# Side-chain swaps in a minibinder against a Telluria group PEP-CTERM protein

The target is a PEP-CTERM protein-sorting domain-containing protein from the Telluria group.

Target sequence: MQAPILRRALLGAALLAGLAQQAGATITTFTGDTTGGPTWDRIDEDPGNWSFTPPVPDVTYRAYDVNALEYLDDINFATTCAFDCSMFIYTGAFDPANPTANFLFADSYAATNGAVFFHGPLEVGHYTILVTGEDATTSGFFSTTVSAIGAYEISPLNPVPEPAAWLMLGAGLAGLGVAARRRPAASLHTAD

Starting binder sequence: NKKMSDKEMGLAMVAMAIEKLKTHPEVEKSDEELEEIKEELEDKVEEAVENGKPPSLSWLMSGPKGKEVYKEYKEIMFEENAKLLAMEEALQ

A model of the two together, with the target as the first chain:
């Protein structure tokens, strides 16, 4: 092994180890479109306003299950939208008939950056990420990036209509389910 | 496996946000100013938990100082997410 090759290999390994250590994270990206989604009466993103601000009716949304398979010390959800969007996070299930129940977090597109964020720890278990608009006329495409050190799984909760599923396949997949999913019945349980 | 109380989760969210602001070169607030904001946000976490309200960062930063810091925080997190995606592409 030549000294120049070994030095480049060591520098490359140190760089990759530094990036892995720095980001330290499994990164999952998924995309969607709130147009044509199920509707809810959208609550204000600030719980302090719930008694003053009535919910906005008929706002479309898409929902995703996040299953934290272990304690996630530092998880980041970053959603960018082609519209004035909001992201809501619930501990466990989201109930559109009871939208304040299990509320954990919300962020809205107030700064015109086109992005909403969650950054914090998550305990083991299920959470629902809701991507939604500011009102009934506000919907469109979004992309969410999830990063965390540790194991988690993400699954869409709103079934895609059959024609839309074909469009997702034809669009080259962006990796919504492929990058984030492992064969669940796989040898992992039997290897134990 | 760790289990965090609502108070511990809220305090962790505040600490993480303030640390991002302290370490970012374009944030004009001094460490002393950010510590004062952190203390106010910690008080809001304790108030929320005592009143049975969910600890959320959007609520915690809903006051005058919080709103100012929240915008800067969102810009930092947006920038960091873009860098993470760029680094992931470079590794492939």
């Amino acid at each position: 092994m030549q000294a120049p090759i070994l030095r480049r290999a060591l520098l490359g390994a140190a760089l990759l180890a530094g990036l892995a250590q720095q980001a330290g994270a499994t990164i999952t990206t998924f995309t969607g479109d709130t147009t044509g989604g199920p509707t809810w009466d959208r609550i204000d993103e600030d719980p302090g306003n719930w008694s003053f601000t009535p919910p906005v009716p008929d706002v479309t949304y898409r929902a995703y299950d996040v299953n934290a398979l272990e304690y996630l010390d530092d998880i980041n959800f970053a959603t960018t939208c082609a519209f004035d969007c909001s992201m809501f996070i619930y501990t466990g299930a989201f109930d559109p008939a009871n939208p304040t129940a299990n509320f954990l977090f919300a962020d809205s597109y107030a700064a015109t950056n086109g992005a909403v964020f969650f950054h914090g720890p998550l305990e083991v278990g299920h959470y629902t990420i809701l991507v939604t608009g500011e009102d009934a006329t506000t919907s469109g495409f979004f992309s969410t990036t999830v990063s965390a050190i540790g194991a988690y799984e993400i699954s869409p909760l709103n079934p895609v209509p059959e024609p839309a599923a074909w469009l997702m396949l034809g669009a080259g997949l962006a990796g919504l389910g492929v990058a984030a999913r492992r064969r669940p019945a796989a040898s992992l349980h039997t290897a134990d | 496996n760790k289990k965090m109380s609502d108070k511990e989760m809220g305090l962790a969210m505040v600490a993480m946000a303030i640390e991002k602001l302290k370490t970012h070169p374009e944030v004009e607030k001094s460490d002393e100013e950010l510590e004062e904001i952190k203390e106010e946000l910690e008080d809001k976490v304790e108030e929320a938990v005592e009143n049975g309200k969910p600890p959320s960062l959007s609520w915690l930063m809903s006051g005058p100082k919080g709103k100012e810091v929240y915008k800067e925080y969102k810009e930092i997190m947006f920038e960091e997410n873009a860098k993470l995606l760029a680094m992931e592409e470079a590794l492939q």

All structures and binding effects described here are computed predictions, not measurements.

## Step 1: L57A/Y70L/Y73Q

With L57A/Y70L/Y73Q in place, the binder is predicted to hold the target far more loosely. In the starting design, Leu57 in helix 3 rests on target Phe105, while in helix 4 Tyr70 hydrogen-bonds to target Asp107 and Tyr73 grazes target His119. The variant has no reliable pose. Losing nonpolar bulk and a hydrogen-bonding hydroxyl may both matter, and the starting design remains the baseline.

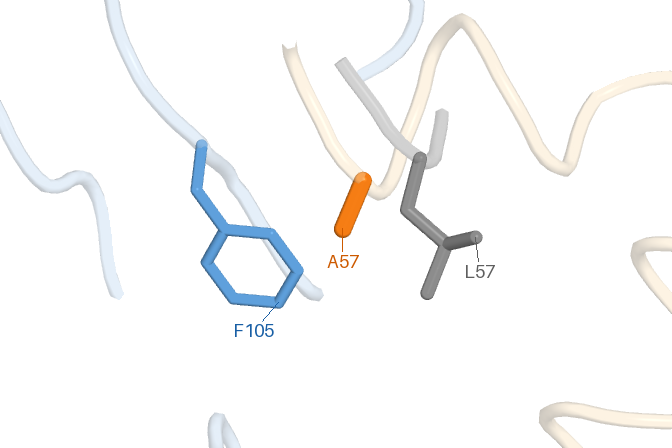
L57A beside target Phe105, with the old side chain in gray, the new one in orange and target residues in blue. These views use one predicted model apiece and draw its polar contacts as dashes; the text counts only contacts that most of the models share.

## Step 2: L91F

The L91F mutant looks about level with the baseline in predicted binding. Leu91, at the end of helix 4, lies against target Leu16 and Leu19, whereas Phe91 finds no lasting partner. Binder Ser56 gains a contact with target Pro47. The leucine contacts appear dispensable, and the swap is not kept.

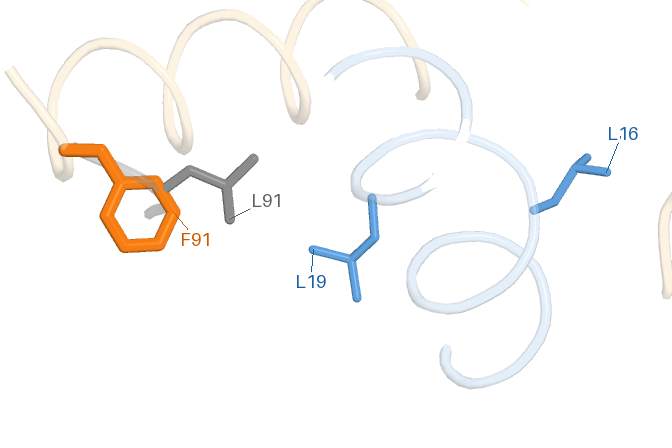
L91F with target Leu16 and Leu19.

## Step 3: K3L/M4V/S56G

Versus the baseline, K3L/M4V/S56G is predicted to bind worse. Loop residue Met4 sits against target Tyr71, Pro121 and Glu123, and its backbone hydrogen-bonds to Glu123. Lys3 and Ser56 only brush target Glu123 and Pro47, respectively. The variant cannot be placed with confidence and is dropped. Valine's shorter reach is a plausible cause, though not an isolated one.

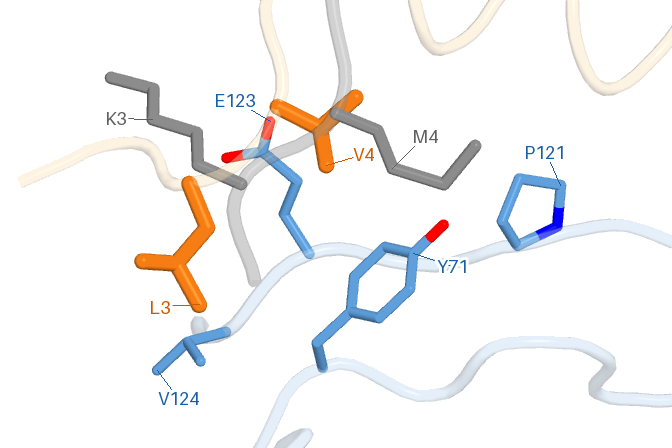
M4V and K3L with target Tyr71, Pro121, Glu123 and Val124.

## Step 4: K2R/K3Y/K71L

K2R/K3Y/K71L helps predicted binding by a large margin. In the N-terminal loop, Tyr3 replaces a weakly engaged lysine, lies against target Thr91 and Tyr127, and hydrogen-bonds to the backbone of target Gly92 and His126. Arg2 just reaches target Glu123. In helix 4, Leu71 meets target Tyr109, giving a previously idle position a nonpolar contact. These additions may explain the gain, but no single swap can be credited. The variant becomes the baseline.

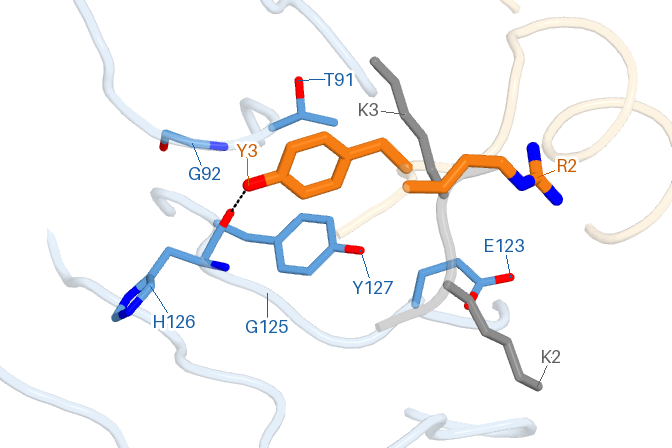
K3Y and K2R with target Thr91, Gly92, Glu123, His126 and Tyr127, the old binder superimposed on the new pose.

## Step 5: L91F

Should L91F be made on the new baseline, recognition of the target is expected to stay about the same. Neither leucine nor phenylalanine holds a persistent contact here, again suggesting that the helix tip contributes little. Leu91 stays.

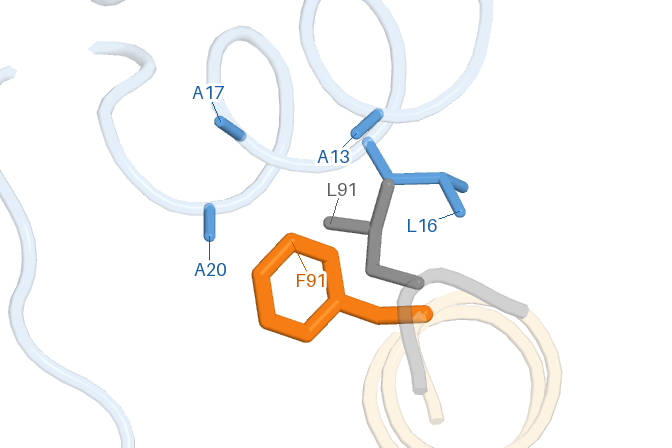
L91F with target Ala13, Leu16, Ala17 and Ala20.

## Step 6: M16F/L71F/M77E

For the binder carrying M16F/L71F/M77E, predicted association is strongly disfavored relative to the baseline. In helix 1, Phe16 keeps the methionine's contacts with target Asp74, His119 and Gly120 and adds Pro121. In helix 4, Phe71 loses target Tyr109, while Glu77 stays on target Phe117 and His119 and hydrogen-bonds to the latter. The pose moves, and binder Tyr3 loses its hydrogen bonds. Placing a charge against an aromatic surface may be costly, but the effects are not separable. The swaps are discarded.

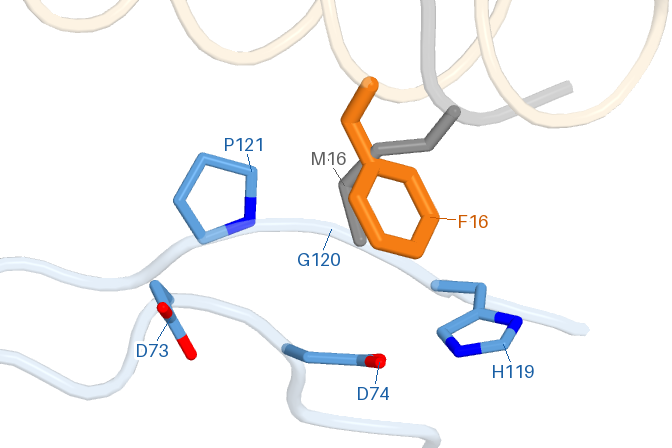
M16F with target Asp73, Asp74, His119, Gly120 and Pro121.

## Step 7: F78Q

Once F78Q is introduced, the modelled binder grips the target more loosely. Phe78 in helix 4 covers target Asn113, Ala115 and Phe117, whereas Gln78 only skims Gly114 and Ala115. A flexible polar chain probably cannot replace the ring's broad nonpolar face. Phe78 is retained.

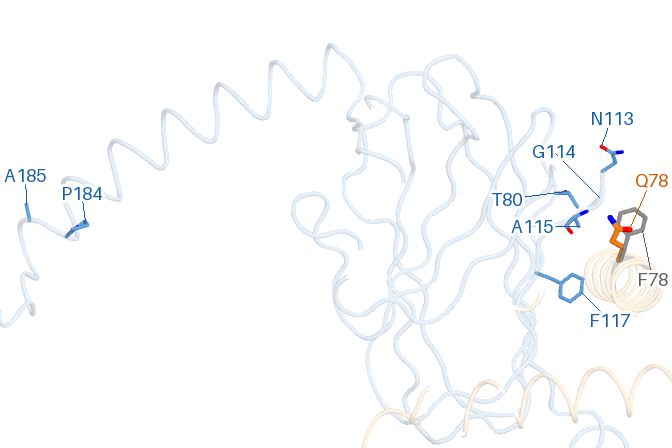
F78Q with target Thr80, Asn113, Gly114, Ala115 and Phe117.

## Step 8: A12K

The A12K mutant looks like an improvement in predicted binding. Ala12 in helix 1 touches only target Pro121. Lys12 preserves that contact and forms a salt bridge with target Asp73, the likely source of the gain. The pose also adjusts: binder Lys20 meets target His119 and binder Tyr70 meets target Phe117, while Tyr3 gives up target Thr91, Gly92 and His126. A12K joins the baseline.

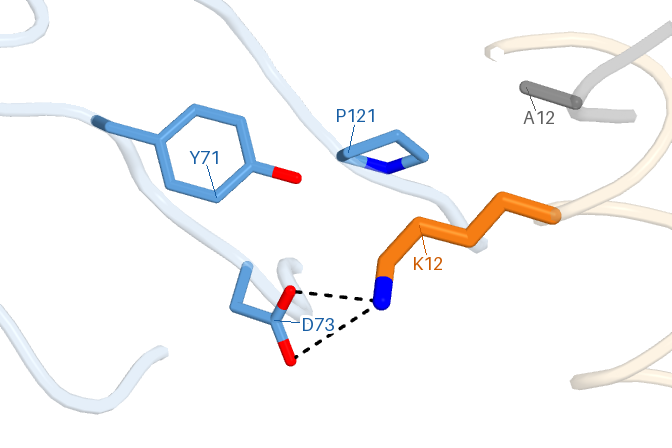
A12K with target Tyr71, Asp73 and Pro121.

## Step 9: Y70Q/L71Q/M87Q

Against the baseline, Y70Q/L71Q/M87Q is computed to bind worse. Of these helix 4 residues, only Tyr70 is steadily engaged, hydrogen-bonding to target Asp107 and lying against Tyr109 and Phe117. Gln70 does neither, Gln71 is unengaged, and Gln87 grazes target Ile27. In the shifted pose, binder Tyr73 also leaves target Phe117 and His119. Loss of Tyr70 is the likeliest cause, and the baseline stands.

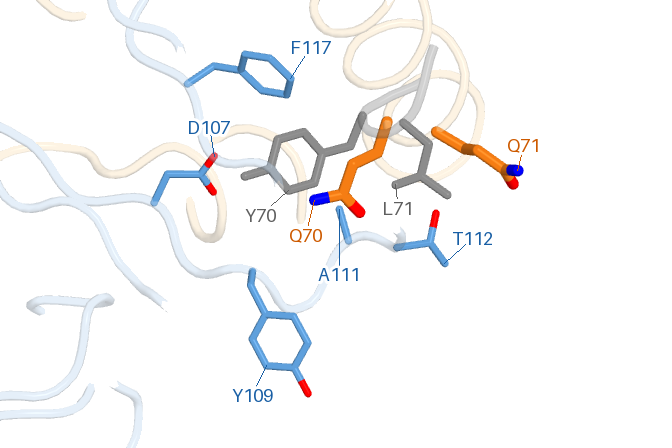
Y70Q and L71Q with target Asp107, Tyr109, Thr112 and Phe117.

## Step 10: P54Y/L85Y/E88A

P54Y/L85Y/E88A hurts predicted binding severely. Loop residue Pro54 rests on target Phe103, while Tyr54 contacts Leu104 instead. In helix 4, Tyr85 settles on target Ala78, Thr80 and Thr145, and Ala88 retains little of the glutamate's contact with target Ile27. The binder shifts, separating its Met4 from target Pro121 and its Met13 from target Phe105. The larger rings may gain local contacts at the expense of overall fit. None of the swaps is kept.

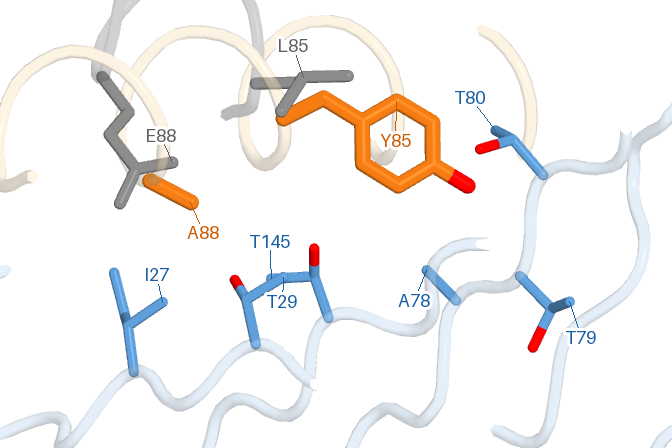
L85Y and E88A with target Ile27, Thr29, Ala78, Thr80 and Thr145, the old binder superimposed on the new pose.

## Step 11: N81D

If N81D is made, recognition of the target is predicted to deteriorate sharply. Asn81 in helix 4 touches target Ile27 and hydrogen-bonds to Asn76, Thr145 and Ser147, including the backbone of the first two. Asp81 keeps bonds to Asn76 and Ser147 but loses the backbone bonds, and the pose changes. An amide both donates and accepts hydrogen bonds, whereas a carboxylate only accepts and is costly to bury, which probably explains the difference. Asn81 stays.

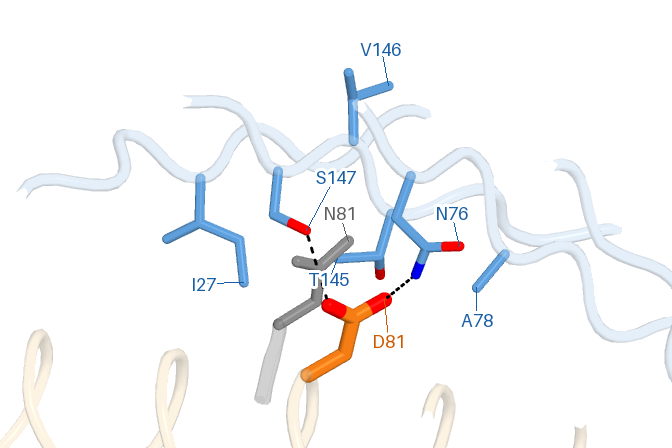
N81D with target Ile27, Asn76, Ala78, Thr145 and Ser147.

## Step 12: M77Q

With M77Q, modelled association is heavily disfavored relative to the baseline. Met77 in helix 4 fits against target Asn76, Phe117 and His119. Gln77 loses Asn76 but gains a hydrogen bond to His119. Like Glu77 in step 6, it forms that bond in a much poorer design, suggesting that nonpolar packing is worth more here. The methionine is kept.

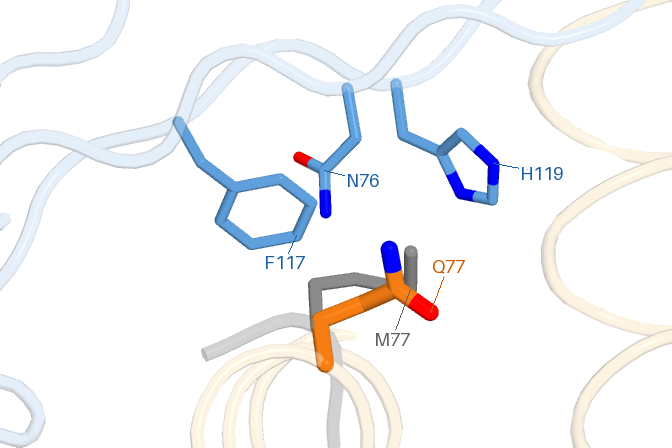
M77Q with target Asn76, Phe117 and His119.

## Step 13: M16N

Once it carries M16N, the binder is expected to bind far more weakly. Met16 spans target Asp74, His119 and Gly120, while the shorter, polar Asn16 reaches only His119. The pose shifts, and binder Asn81 loses part of its network. Helix 1 appears to need a longer nonpolar side chain here, and the swap is rejected.

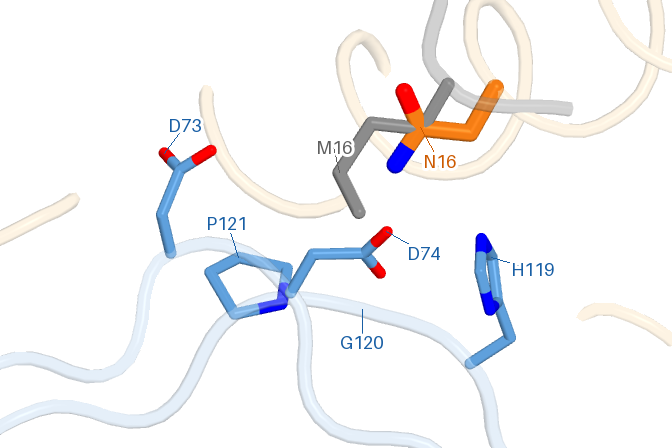
M16N with target Asp73, Asp74, His119, Gly120 and Pro121.

## Step 14: Y3Q/K12R

The Y3Q/K12R mutant looks essentially neutral in the prediction. Arg12 reproduces the lysine's salt bridge to target Asp73 and its contact with Pro121. Tyr3, which now rests on target Glu123, gives way to a glutamine that only brushes Thr91 and Glu123. Either positive residue seems to serve at position 12, and the ring at position 3 seems unnecessary. The baseline is unchanged.

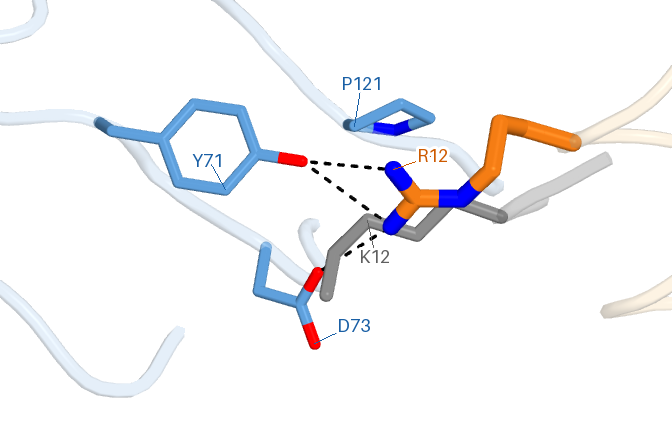
K12R with target Tyr71, Asp73 and Pro121.

## Step 15: R2L/K20R/K74P

Compared with the baseline, R2L/K20R/K74P is predicted to bind far worse. Arg2 is peripheral, Lys20 in helix 1 touches target His119, and Lys74 lies on target Ala115 and Phe117 while hydrogen-bonding to the Ala115 backbone. No dependable pose emerges. Proline would remove that bond and could kink helix 4, making it the leading suspect. The variant is set aside.

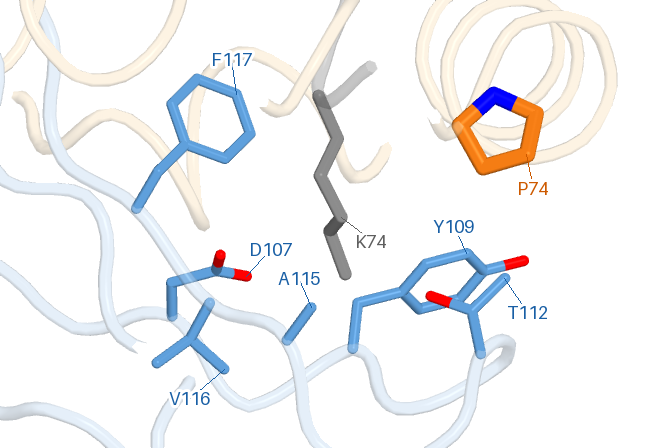
K74P with target Asp107, Tyr109, Ala115 and Phe117, the variant superimposed on the earlier design's pose.

## Step 16: Y3P/Y73H

Y3P/Y73H helps predicted binding. Pro3 makes only slight contact with target Glu123. In helix 4, His73 matches the tyrosine, lying against target Phe117 and His119 and hydrogen-bonding to the latter. Binder Met61 gains target Tyr109, but Phe78 loses target Val116 and Phe117. The contacts do not clearly explain the improvement. Both swaps enter the baseline.

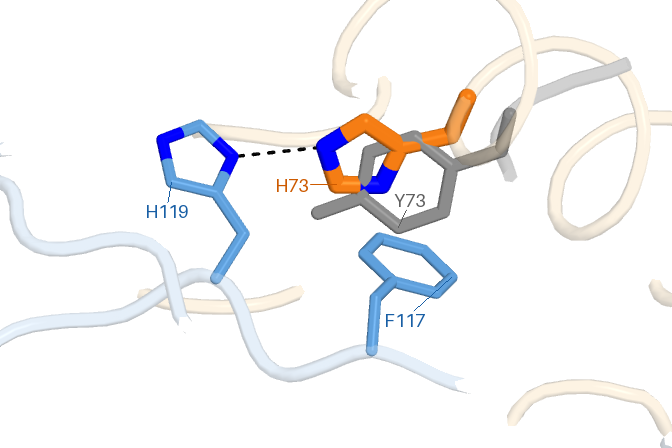
Y73H with target Phe117 and His119.

## Step 17: N81L

Should N81L be made, predicted recognition falls steeply. Asn81 hydrogen-bonds to target Asn76 and Ser147 and touches Ile27 and Thr145, whereas the leucine variant has no trustworthy pose. Leucine is similar in size but its side chain cannot hydrogen-bond. Together with N81D, this points to a need for the neutral amide, which is retained.

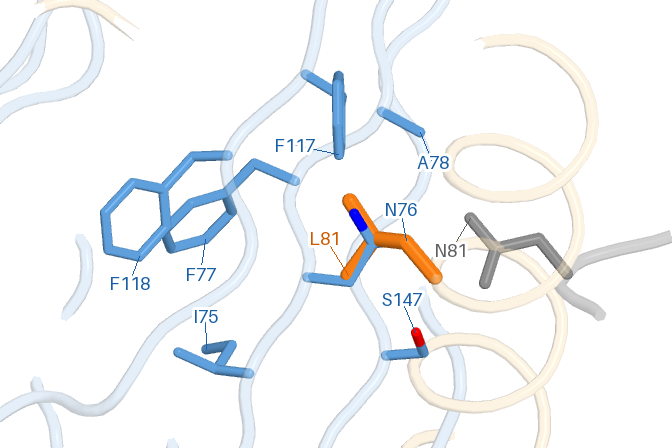
N81L with target Asn76, Ala78, Phe117 and Ser147, the variant superimposed on the earlier design's pose.

## Final design

The best design comes from step 16 and differs from the start by K2R/K3P/A12K/K71L/Y73H. Its interface is confidently modelled, and its predicted binding is far better than that of the starting design.

Final binder sequence: NRPMSDKEMGLKMVAMAIEKLKTHPEVEKSDEELEEIKEELEDKVEEAVENGKPPSLSWLMSGPKGKEVYLEHKEIMFEENAKLLAMEEALQ

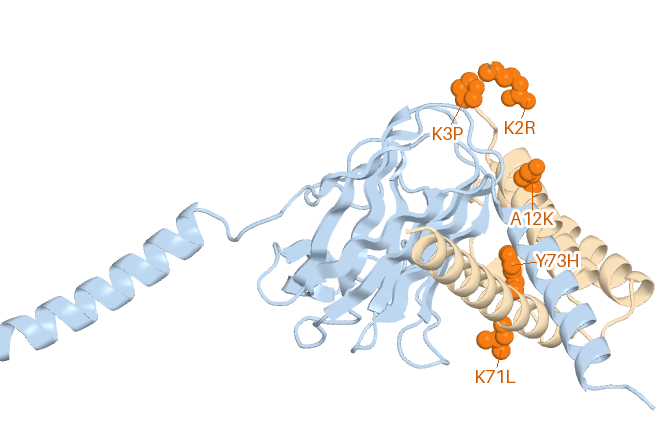
The final complex, with the target in pale blue, the binder in pale orange and side chains that differ from the start as orange spheres.

## What the target favors

The predictions favor a binder that covers the target strand around Phe117 and His119 with nonpolar side chains and places polar groups at specific partners. Single swaps support binder Met16 over target Asp74, His119 and Gly120, Met77 against target Phe117 and His119, and Phe78 near target Ala115. They also support Asn81 beside target Asn76 and Ser147, and a positive charge at binder position 12 facing target Asp73.

Combined swaps give weaker support for keeping binder Met4 on target Pro121, Leu57 on target Phe105, Tyr70 at target Asp107, and Lys74 at target Ala115. Leu71 near target Tyr109 and His73 at target His119 each accompany a predicted gain. Binder positions 3 and 91 appear tolerant.

The predictions disfavor polar replacements at binder positions 16, 77 and 78, a carboxylate or nonpolar group at position 81, and probably proline within helix 4. An added hydrogen bond or ring contact is not favored when it costs the surrounding fit.